The target was diadenosine tetraphosphate hydrolase from Leptospira, possibly a single domain of the enzyme. The site was a largely helical surface where exposed phenylalanines lay between charged side chains.

Target sequence: MSKPFSADSLQHGNRKQKLLWKDLNEHSILNKLVDYNPFLAGTIPLDIDHGKSDVDILCEYSERKEFVSSLESSFDNLEGFEIIERYFQELPSILCRFKTEKFEYEIFAQTLPVSQQMGYVHFTIEGKILSIAGSEFKERIQTLKRDGWKTEEAFCKLLGVREDPYEFLFGLNFFPPENLIKFVLKSEFFLKKDK

The starting design, a helical minibinder of 92 residues: DEDEDEEEDEDYEEFLRLAFVLYIKVARLLQETGGENGEKLRELLELLQELIDEILDGEPSRETRKEIKKLSRLLKEFIRKLRQQRSRRRRR

Predicted structure:
Amino acid sequence: MSKPFSADSLQHGNRKQKLLWKDLNEHSILNKLVDYNPFLAGTIPLDIDHGKSDVDILCEYSERKEFVSSLESSFDNLEGFEIIERYFQELPSILCRFKTEKFEYEIFAQTLPVSQQMGYVHFTIEGKILSIAGSEFKERIQTLKRDGWKTEEAFCKLLGVREDPYEFLFGLNFFPPENLIKFVLKSEFFLKKDK
Amino acid sequence: DEDEDEEEDEDYEEFLRLAFVLYIKVARLLQETGGENGEKLRELLELLQELIDEILDGEPSRETRKEIKKLSRLLKEFIRKLRQQRSRRRRR
């Protein structure tokens, strides 16, 4: 569980994950992003998506104009193609959206290495928590997601976290693996006292 | 009296949560801090790890409770000093 999630794992996953694997390959999406260290994140690889979840891809770039040109040459022929440039937490960020027949994609990119991006850290921590906590926890996350909860808020709700969800989950990345396991197993979700 | 025992369990859970929160705050500051201040943060992180391990093994001793309160005060003072050394940005 210490290694990052690989998109190759999708081909062995649930039905939507297998469909995503096929769609990614049919359109060569990750290959077209190869120079920008693409990372498949979001709820679909974690099996906590609800029916309309986008496919989220994280990238890193060094030269803005080169990256934007690469996105245009690779994806501007796809339905709904758009590029939005904005600041996220004081960092320049680029969002690129488009659709295939089966999926809606959102590429999020910063000059920050992918492994340091908020989305990457949240994804990997959420994956580790799901692995530690098991299927009942995952089902409760899926229920909260269907009820409209944001992913990070749902995790922190079940864990009993009172702090800001995005900051707290980001901070869990600094726990040694043993501490993360103990934190999860001693969290509010696993308390057995009857109230 | 089970209600009194449950109040002690709630105190334990709050204390454990405080220790985890302190750990996370120190770890995040360490990512942004180098040099002598970074070395001090590493020492704090190691001490917090030892205290967390003790708390996870059972109820914290009186000494462990004092140490966590001391570390909370030291962290506040350390953050204040870092703000004086850093003029441009504040992190939470």

Below, residues numbered above 160 belong to the target, and all others to the binder. The binder's first helix lay across Phe168, Phe170, Gly171, Phe174, Phe175 and Phe183, near the acidic Glu163 and Glu167. Its second helix met Asn179, Lys182 and Lys186. All structures and effects on binding were computed, not measured, and may be mistaken.

The first mutant combined R17M, I24N and Q49N. Arg17 had sat near the like-charged Arg162, Ile24 had packed on Phe168, Gly171 and Phe175, and Gln49 had hydrogen-bonded to Asn179. The result was a large predicted gain, and this became the working design. Met17 lay against Val161 and Phe183, Asn24 kept the packing while adding a hydrogen bond to the Phe168 backbone, and Asn49 still reached Asn179. Relief of charge repulsion and the added bond may both have helped.

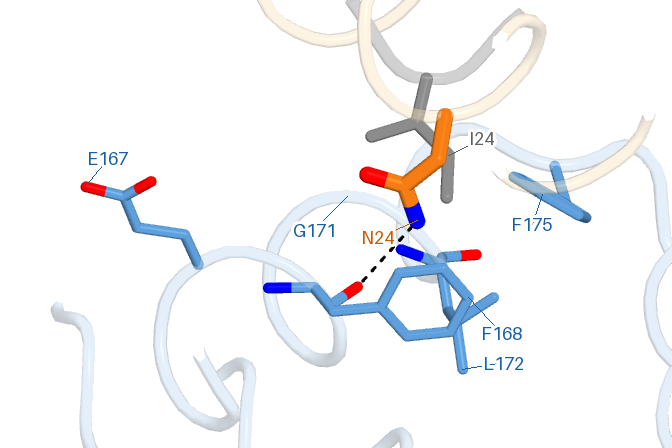
I24N beside Phe168, Gly171 and Phe175, with the old side chain gray, the new one orange and target residues blue. Here and below, any dashes link polar atoms that lie close in one sampled model; the description keeps to bonds found in a majority of the models.

Next came V21Y, R28E and N49D. Val21 had touched Glu163, and Asn49 had bonded to Asn179. Arg28 had formed a salt bridge with Glu167, bonded to its backbone and rested on Phe170 and Gly171. A large loss was predicted, with no reliable placement of the binder. Putting a negative charge opposite Glu167 was a plausible cause, though the other changes could have contributed.

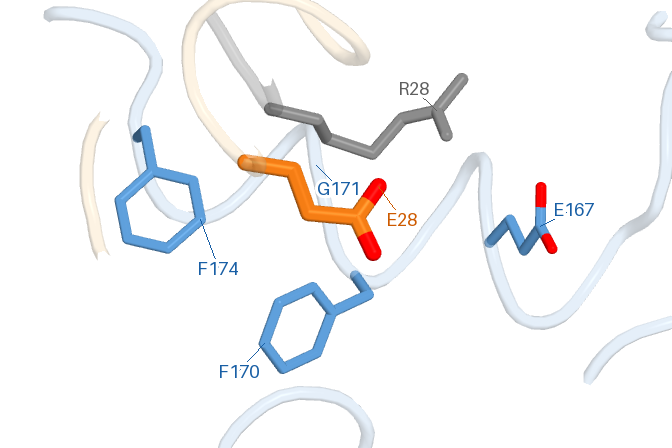
R28E near Glu167, Phe170 and Phe174.

F20L, N24L and R28N altered the middle of the first helix. Phe20 had contacted Phe175, Lys182 and Phe183, while Asn24 and Arg28 had bonded to the target backbone. This mutant suffered a large predicted loss. The binder shifted, Leu20 no longer reached Lys182, Leu24 could offer no side-chain hydrogen bond, and Asn28 only grazed Glu167 and Phe170. The missing polar contacts probably mattered.

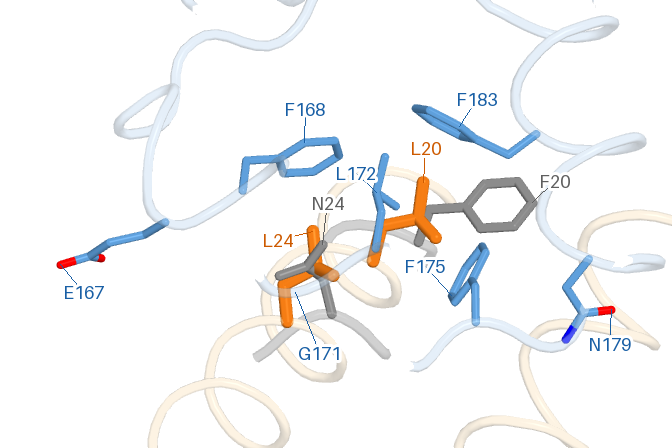
N24L and F20L among Phe168, Gly171, Phe175 and Phe183.

V21K, Y23F and N49D replaced the valine against Glu163, a tyrosine lying on Phe175 and Pro176, and the asparagine bonded to Asn179. The predicted loss was large, and no dependable pose emerged. Lysine might have been expected to suit Glu163, but without a pose the cause remained open.

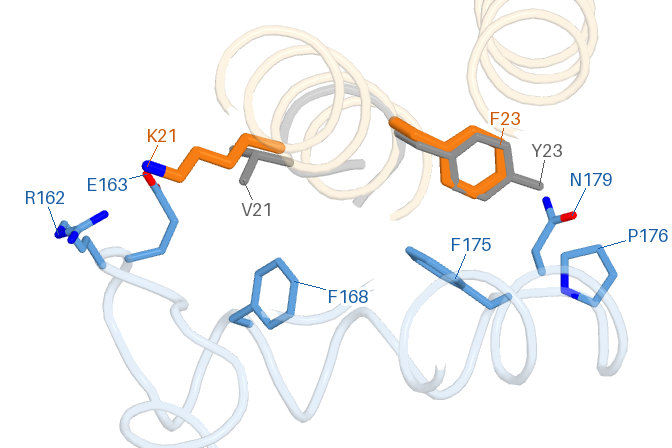
Y23F and V21K near Glu163, Phe175 and Pro176, with the mutant laid onto the earlier pose.

Another mutant carried F20T, K25L and Q31L. Phe20 had packed on Phe175, Lys182 and Phe183, Lys25 had paired with Glu163, and Gln31 had touched Phe174. It gave a large predicted loss and could not be placed with confidence. Small, polar threonine may have covered the aromatic rings poorly, and leucine could not replace the lysine's charge.

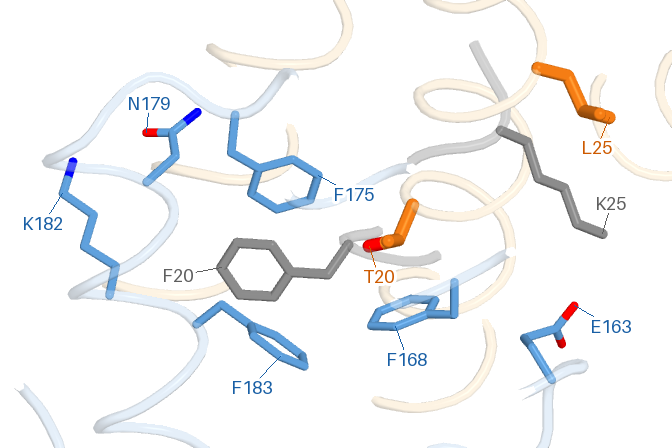
F20T and K25L near Glu163, Phe175 and Phe183, with the mutant overlaid on the earlier pose.

E13S, V21L and R28K changed the residues touching Leu191, Glu163 and Glu167, respectively. The calculation returned a large loss, with the pose uncertain. Lysine preserved the charge at position 28, so arginine's reach and broad hydrogen-bonding group may have mattered too, although the accompanying changes prevented a firm conclusion.

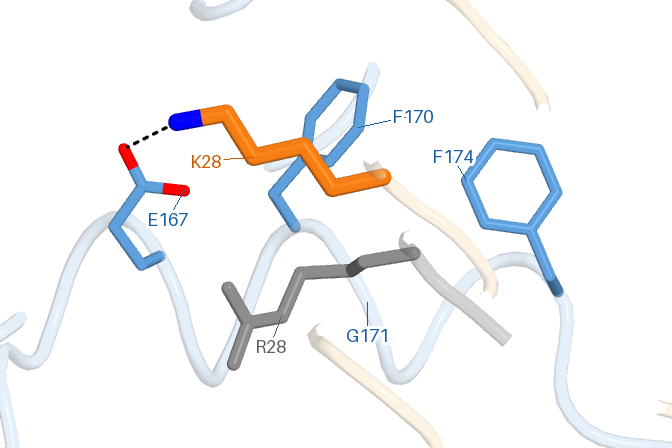
R28K beside Glu167, Phe170 and Gly171.

Y23F, R28A and Q31Y were then combined. Tyr23 had rested on Phe175 and Pro176, Arg28 had held Glu167, and Gln31 had met Phe174. A large predicted loss followed. Phe23 packed on Phe174 and Phe175, and Tyr31 on Phe170 and Phe174, but Ala28 made no lasting contact. Aromatic packing apparently could not make up for the missing arginine.

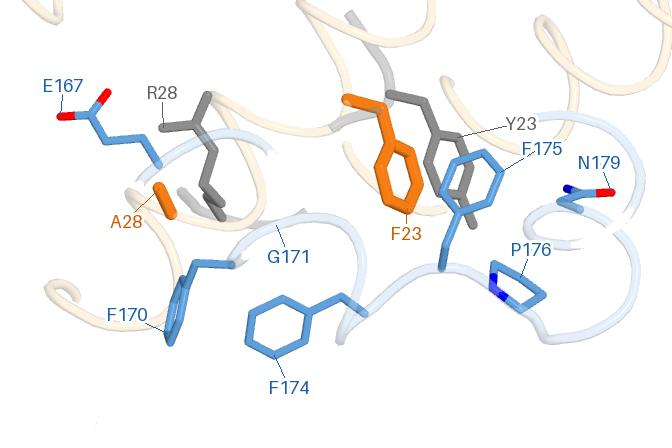
Y23F and R28A near Glu167, Phe170, Phe174 and Phe175.

The next changes were V21R, A27V and D53S. Val21 had lain against Glu163, Ala27 had scarcely reached Phe174, and Asp53 had formed a salt bridge with Lys182. Together they produced a predicted gain and were carried forward. In a shifted pose, Arg21 paired with Glu163, Val27 packed on Phe170 and Phe174, and Ser53 hydrogen-bonded to Asn179 and Lys182. Each suited its surroundings, so none could take sole credit. The contacts of Glu13 with Leu191 and Leu16 with Lys186 disappeared.

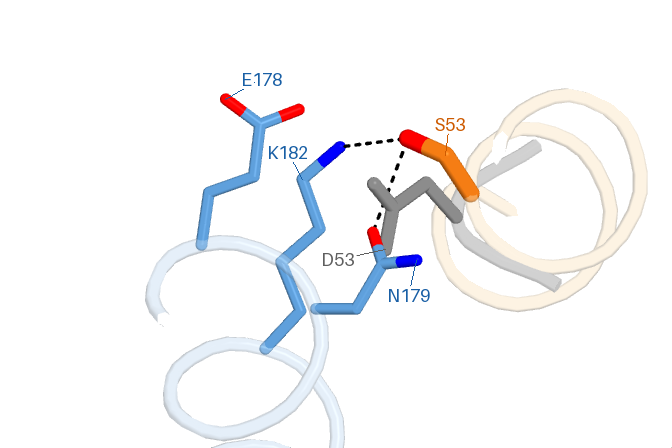
D53S beside Glu178, Asn179 and Lys182, with the old binder laid onto the new pose.

F20I and Y23H exchanged two aromatic residues. Phe20 by then lay on Phe168, Gly171, Leu172 and Phe175, while Tyr23 packed on Phe174 and Phe175 and bonded to the Phe174 backbone. The pair brought a predicted gain and joined the working design. Ile20 contacted Phe168, Phe175 and Phe183, and His23 kept the ring packing without the hydrogen bond. Asn24 settled against Gly171, giving up a bond it had by then formed to the Glu167 backbone. Smaller side chains may have seated the helix better, but the contacts did not clearly explain the gain.

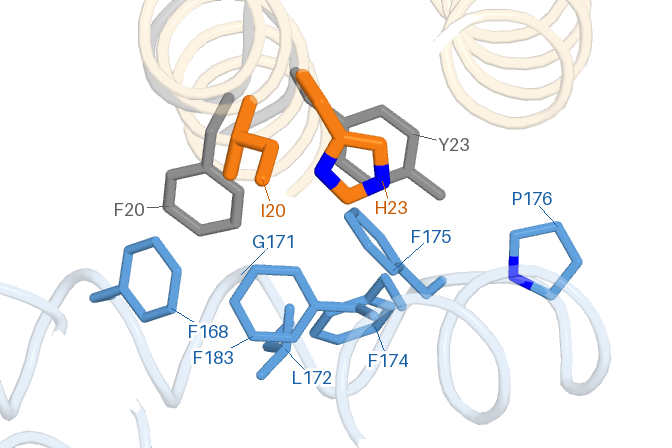
F20I and Y23H against Phe168, Phe174, Phe175 and Phe183.

M17F and L56Y introduced rings. Met17 had touched Phe168 and Phe183, and Leu56 had packed on Asn179, Lys182 and Phe183, with its backbone bonded to Lys186. The outcome was a predicted loss. Phe17 lost touch with Phe183, and Tyr56 traded packing on Asn179 for packing on Lys186. Rigid rings perhaps fitted here less well than aliphatic chains.

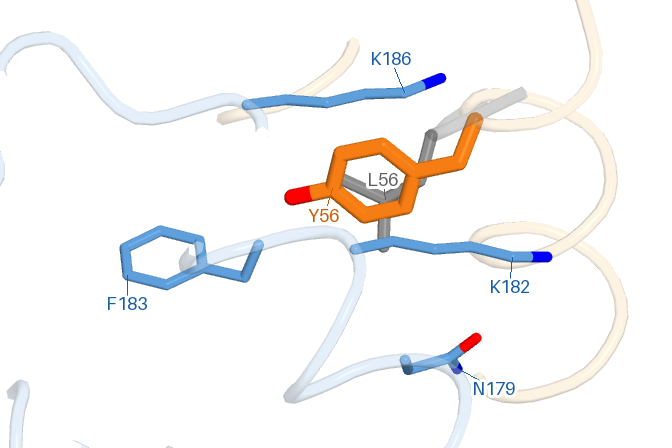
L56Y among Asn179, Lys182, Phe183 and Lys186.

In the mutant with Q31L, S53N and Q84E, Gln31 had rested on Phe170, Ser53 had bonded to Asn179 and Lys182, and Gln84 had made no stable contact. Predicted binding was essentially unchanged, and the working design was kept. Leu31 and Asn53 preserved their predecessors' contacts and Glu84 stayed clear of the target, which probably explained the tolerance, although Val27 slipped off Phe170.

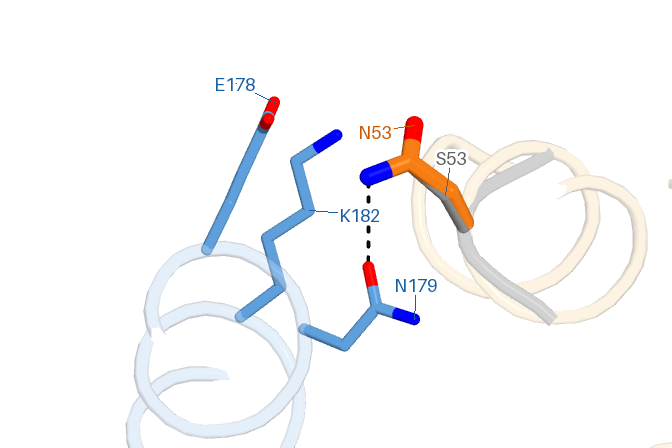
S53N near Glu178, Asn179 and Lys182.

L16M, I52T and S53T replaced a leucine that brushed Phe183, an isoleucine packed on Phe175, and the serine linking Asn179 and Lys182. This time a loss was predicted. Met16 had no steady partner, Thr52 only skimmed Phe175 and Asn179, and Thr53 bonded to Asn179 alone. The Leu56 backbone also lost its bond to Lys186, suggesting that the second helix had loosened.

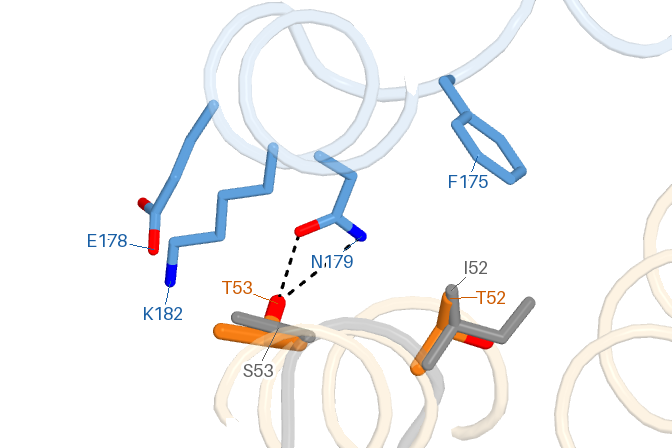
S53T and I52T near Phe175, Asn179 and Lys182.

R21Y, S53T and L56Q altered the arginine paired with Glu163, the same serine, and the leucine resting on Asn179, Lys182 and Phe183. They led to a large predicted loss. Tyr21 found no consistent contact, Thr53 again missed Lys182, and Gln56 hydrogen-bonded to Asn179 but left Phe183. The new bonding seemed a poor exchange for a salt bridge and hydrophobic packing.

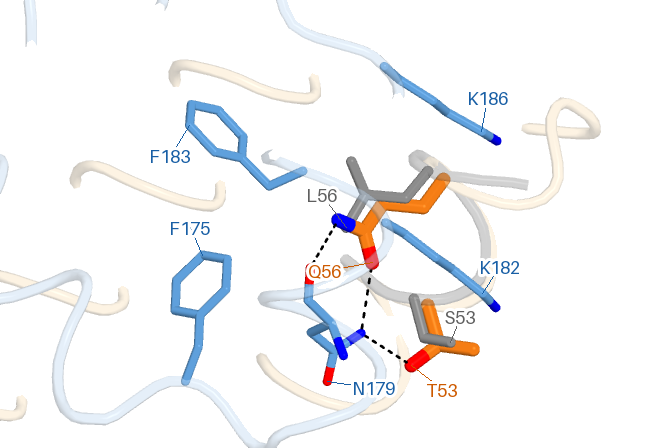
L56Q and S53T beside Asn179, Lys182, Phe183 and Lys186.

L16M was also paired with I52R. Leu16 had made only glancing contact with Phe183, whereas Ile52 had sat on Phe175. The model indicated a large loss and yielded no trustworthy pose. A long, charged side chain probably fitted badly against Phe175, although a cost from Met16 could not be excluded.

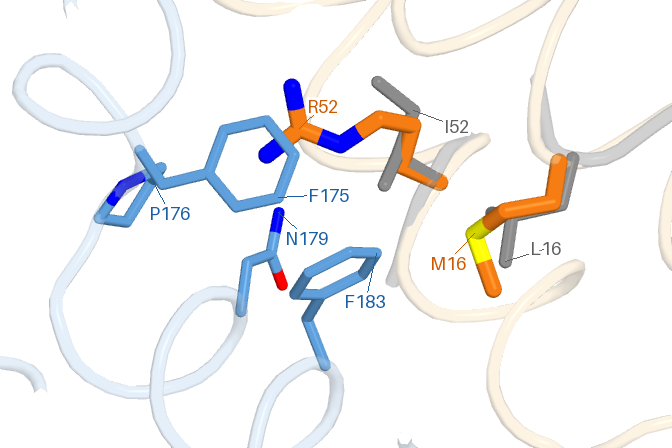
I52R and L16M near Phe175 and Phe183, with the mutant superimposed on the earlier pose.

I68V and S72A lay in the third helix, where neither original residue had steadily touched the target. Neither gain nor loss was predicted, and the changes were not retained. The replacements also stayed off the interface, as expected for conservative changes at a distance.

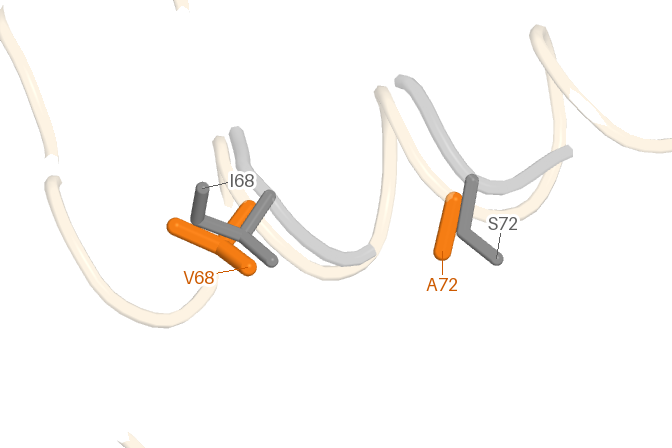
I68V and S72A, with no target residue close enough to be drawn.

V27R and S53K put positive charges in place of the valine on Phe170 and Phe174 and the serine bonded to Asn179 and Lys182. The mutant showed a predicted loss. Arg27 still packed on both rings, and Lys53 formed a salt bridge with Glu178 but lost the serine's bonds. Arg28 and Gln31 left Phe170, and Asn24 left Gly171, so the longer side chains may have displaced their neighbors.

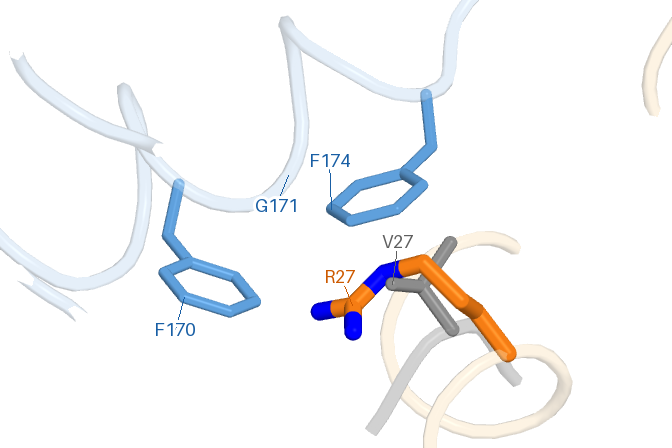
V27R against Phe170, Gly171 and Phe174.

The best design overall was therefore the one completed by F20I and Y23H, which also carried R17M, V21R, I24N, A27V, Q49N and D53S. It showed a large predicted gain over the start, with a confidently modelled interface.

Final sequence: DEDEDEEEDEDYEEFLMLAIRLHNKVVRLLQETGGENGEKLRELLELLNELISEILDGEPSRETRKEIKKLSRLLKEFIRKLRQQRSRRRRR

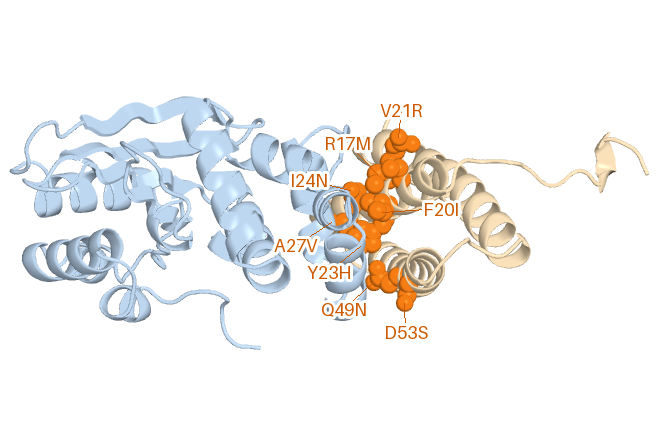
The final complex, with the target pale blue, the binder pale orange and side chains that differ from the start as orange spheres.

The predictions favored covering this target's phenylalanines with moderately sized side chains: Met17 and Ile20 toward Phe168 and Phe183, His23 on Phe174 and Phe175, Val27 on Phe170 and Phe174, Ile52 on Phe175, and Leu56 on Phe183. Asn24 fitted against Gly171, and position 31 accepted glutamine or leucine on Phe170. Around this core, they favored arginines at 21 and 28 to pair with Glu163 and Glu167. On the second helix, Asn49 met Pro176 and Asn179, Asp57 paired with Lys182, and position 53 suited serine or asparagine, both able to bond to Asn179 and Lys182.

Because the changes came in groups, these preferences remained inferences. The predictions argued against replacing Arg28, even with lysine, and against mutants with rings at 17, 21 or 56, polar residues at 52 or 56, threonine at 53, or long positive side chains at 27 and 53.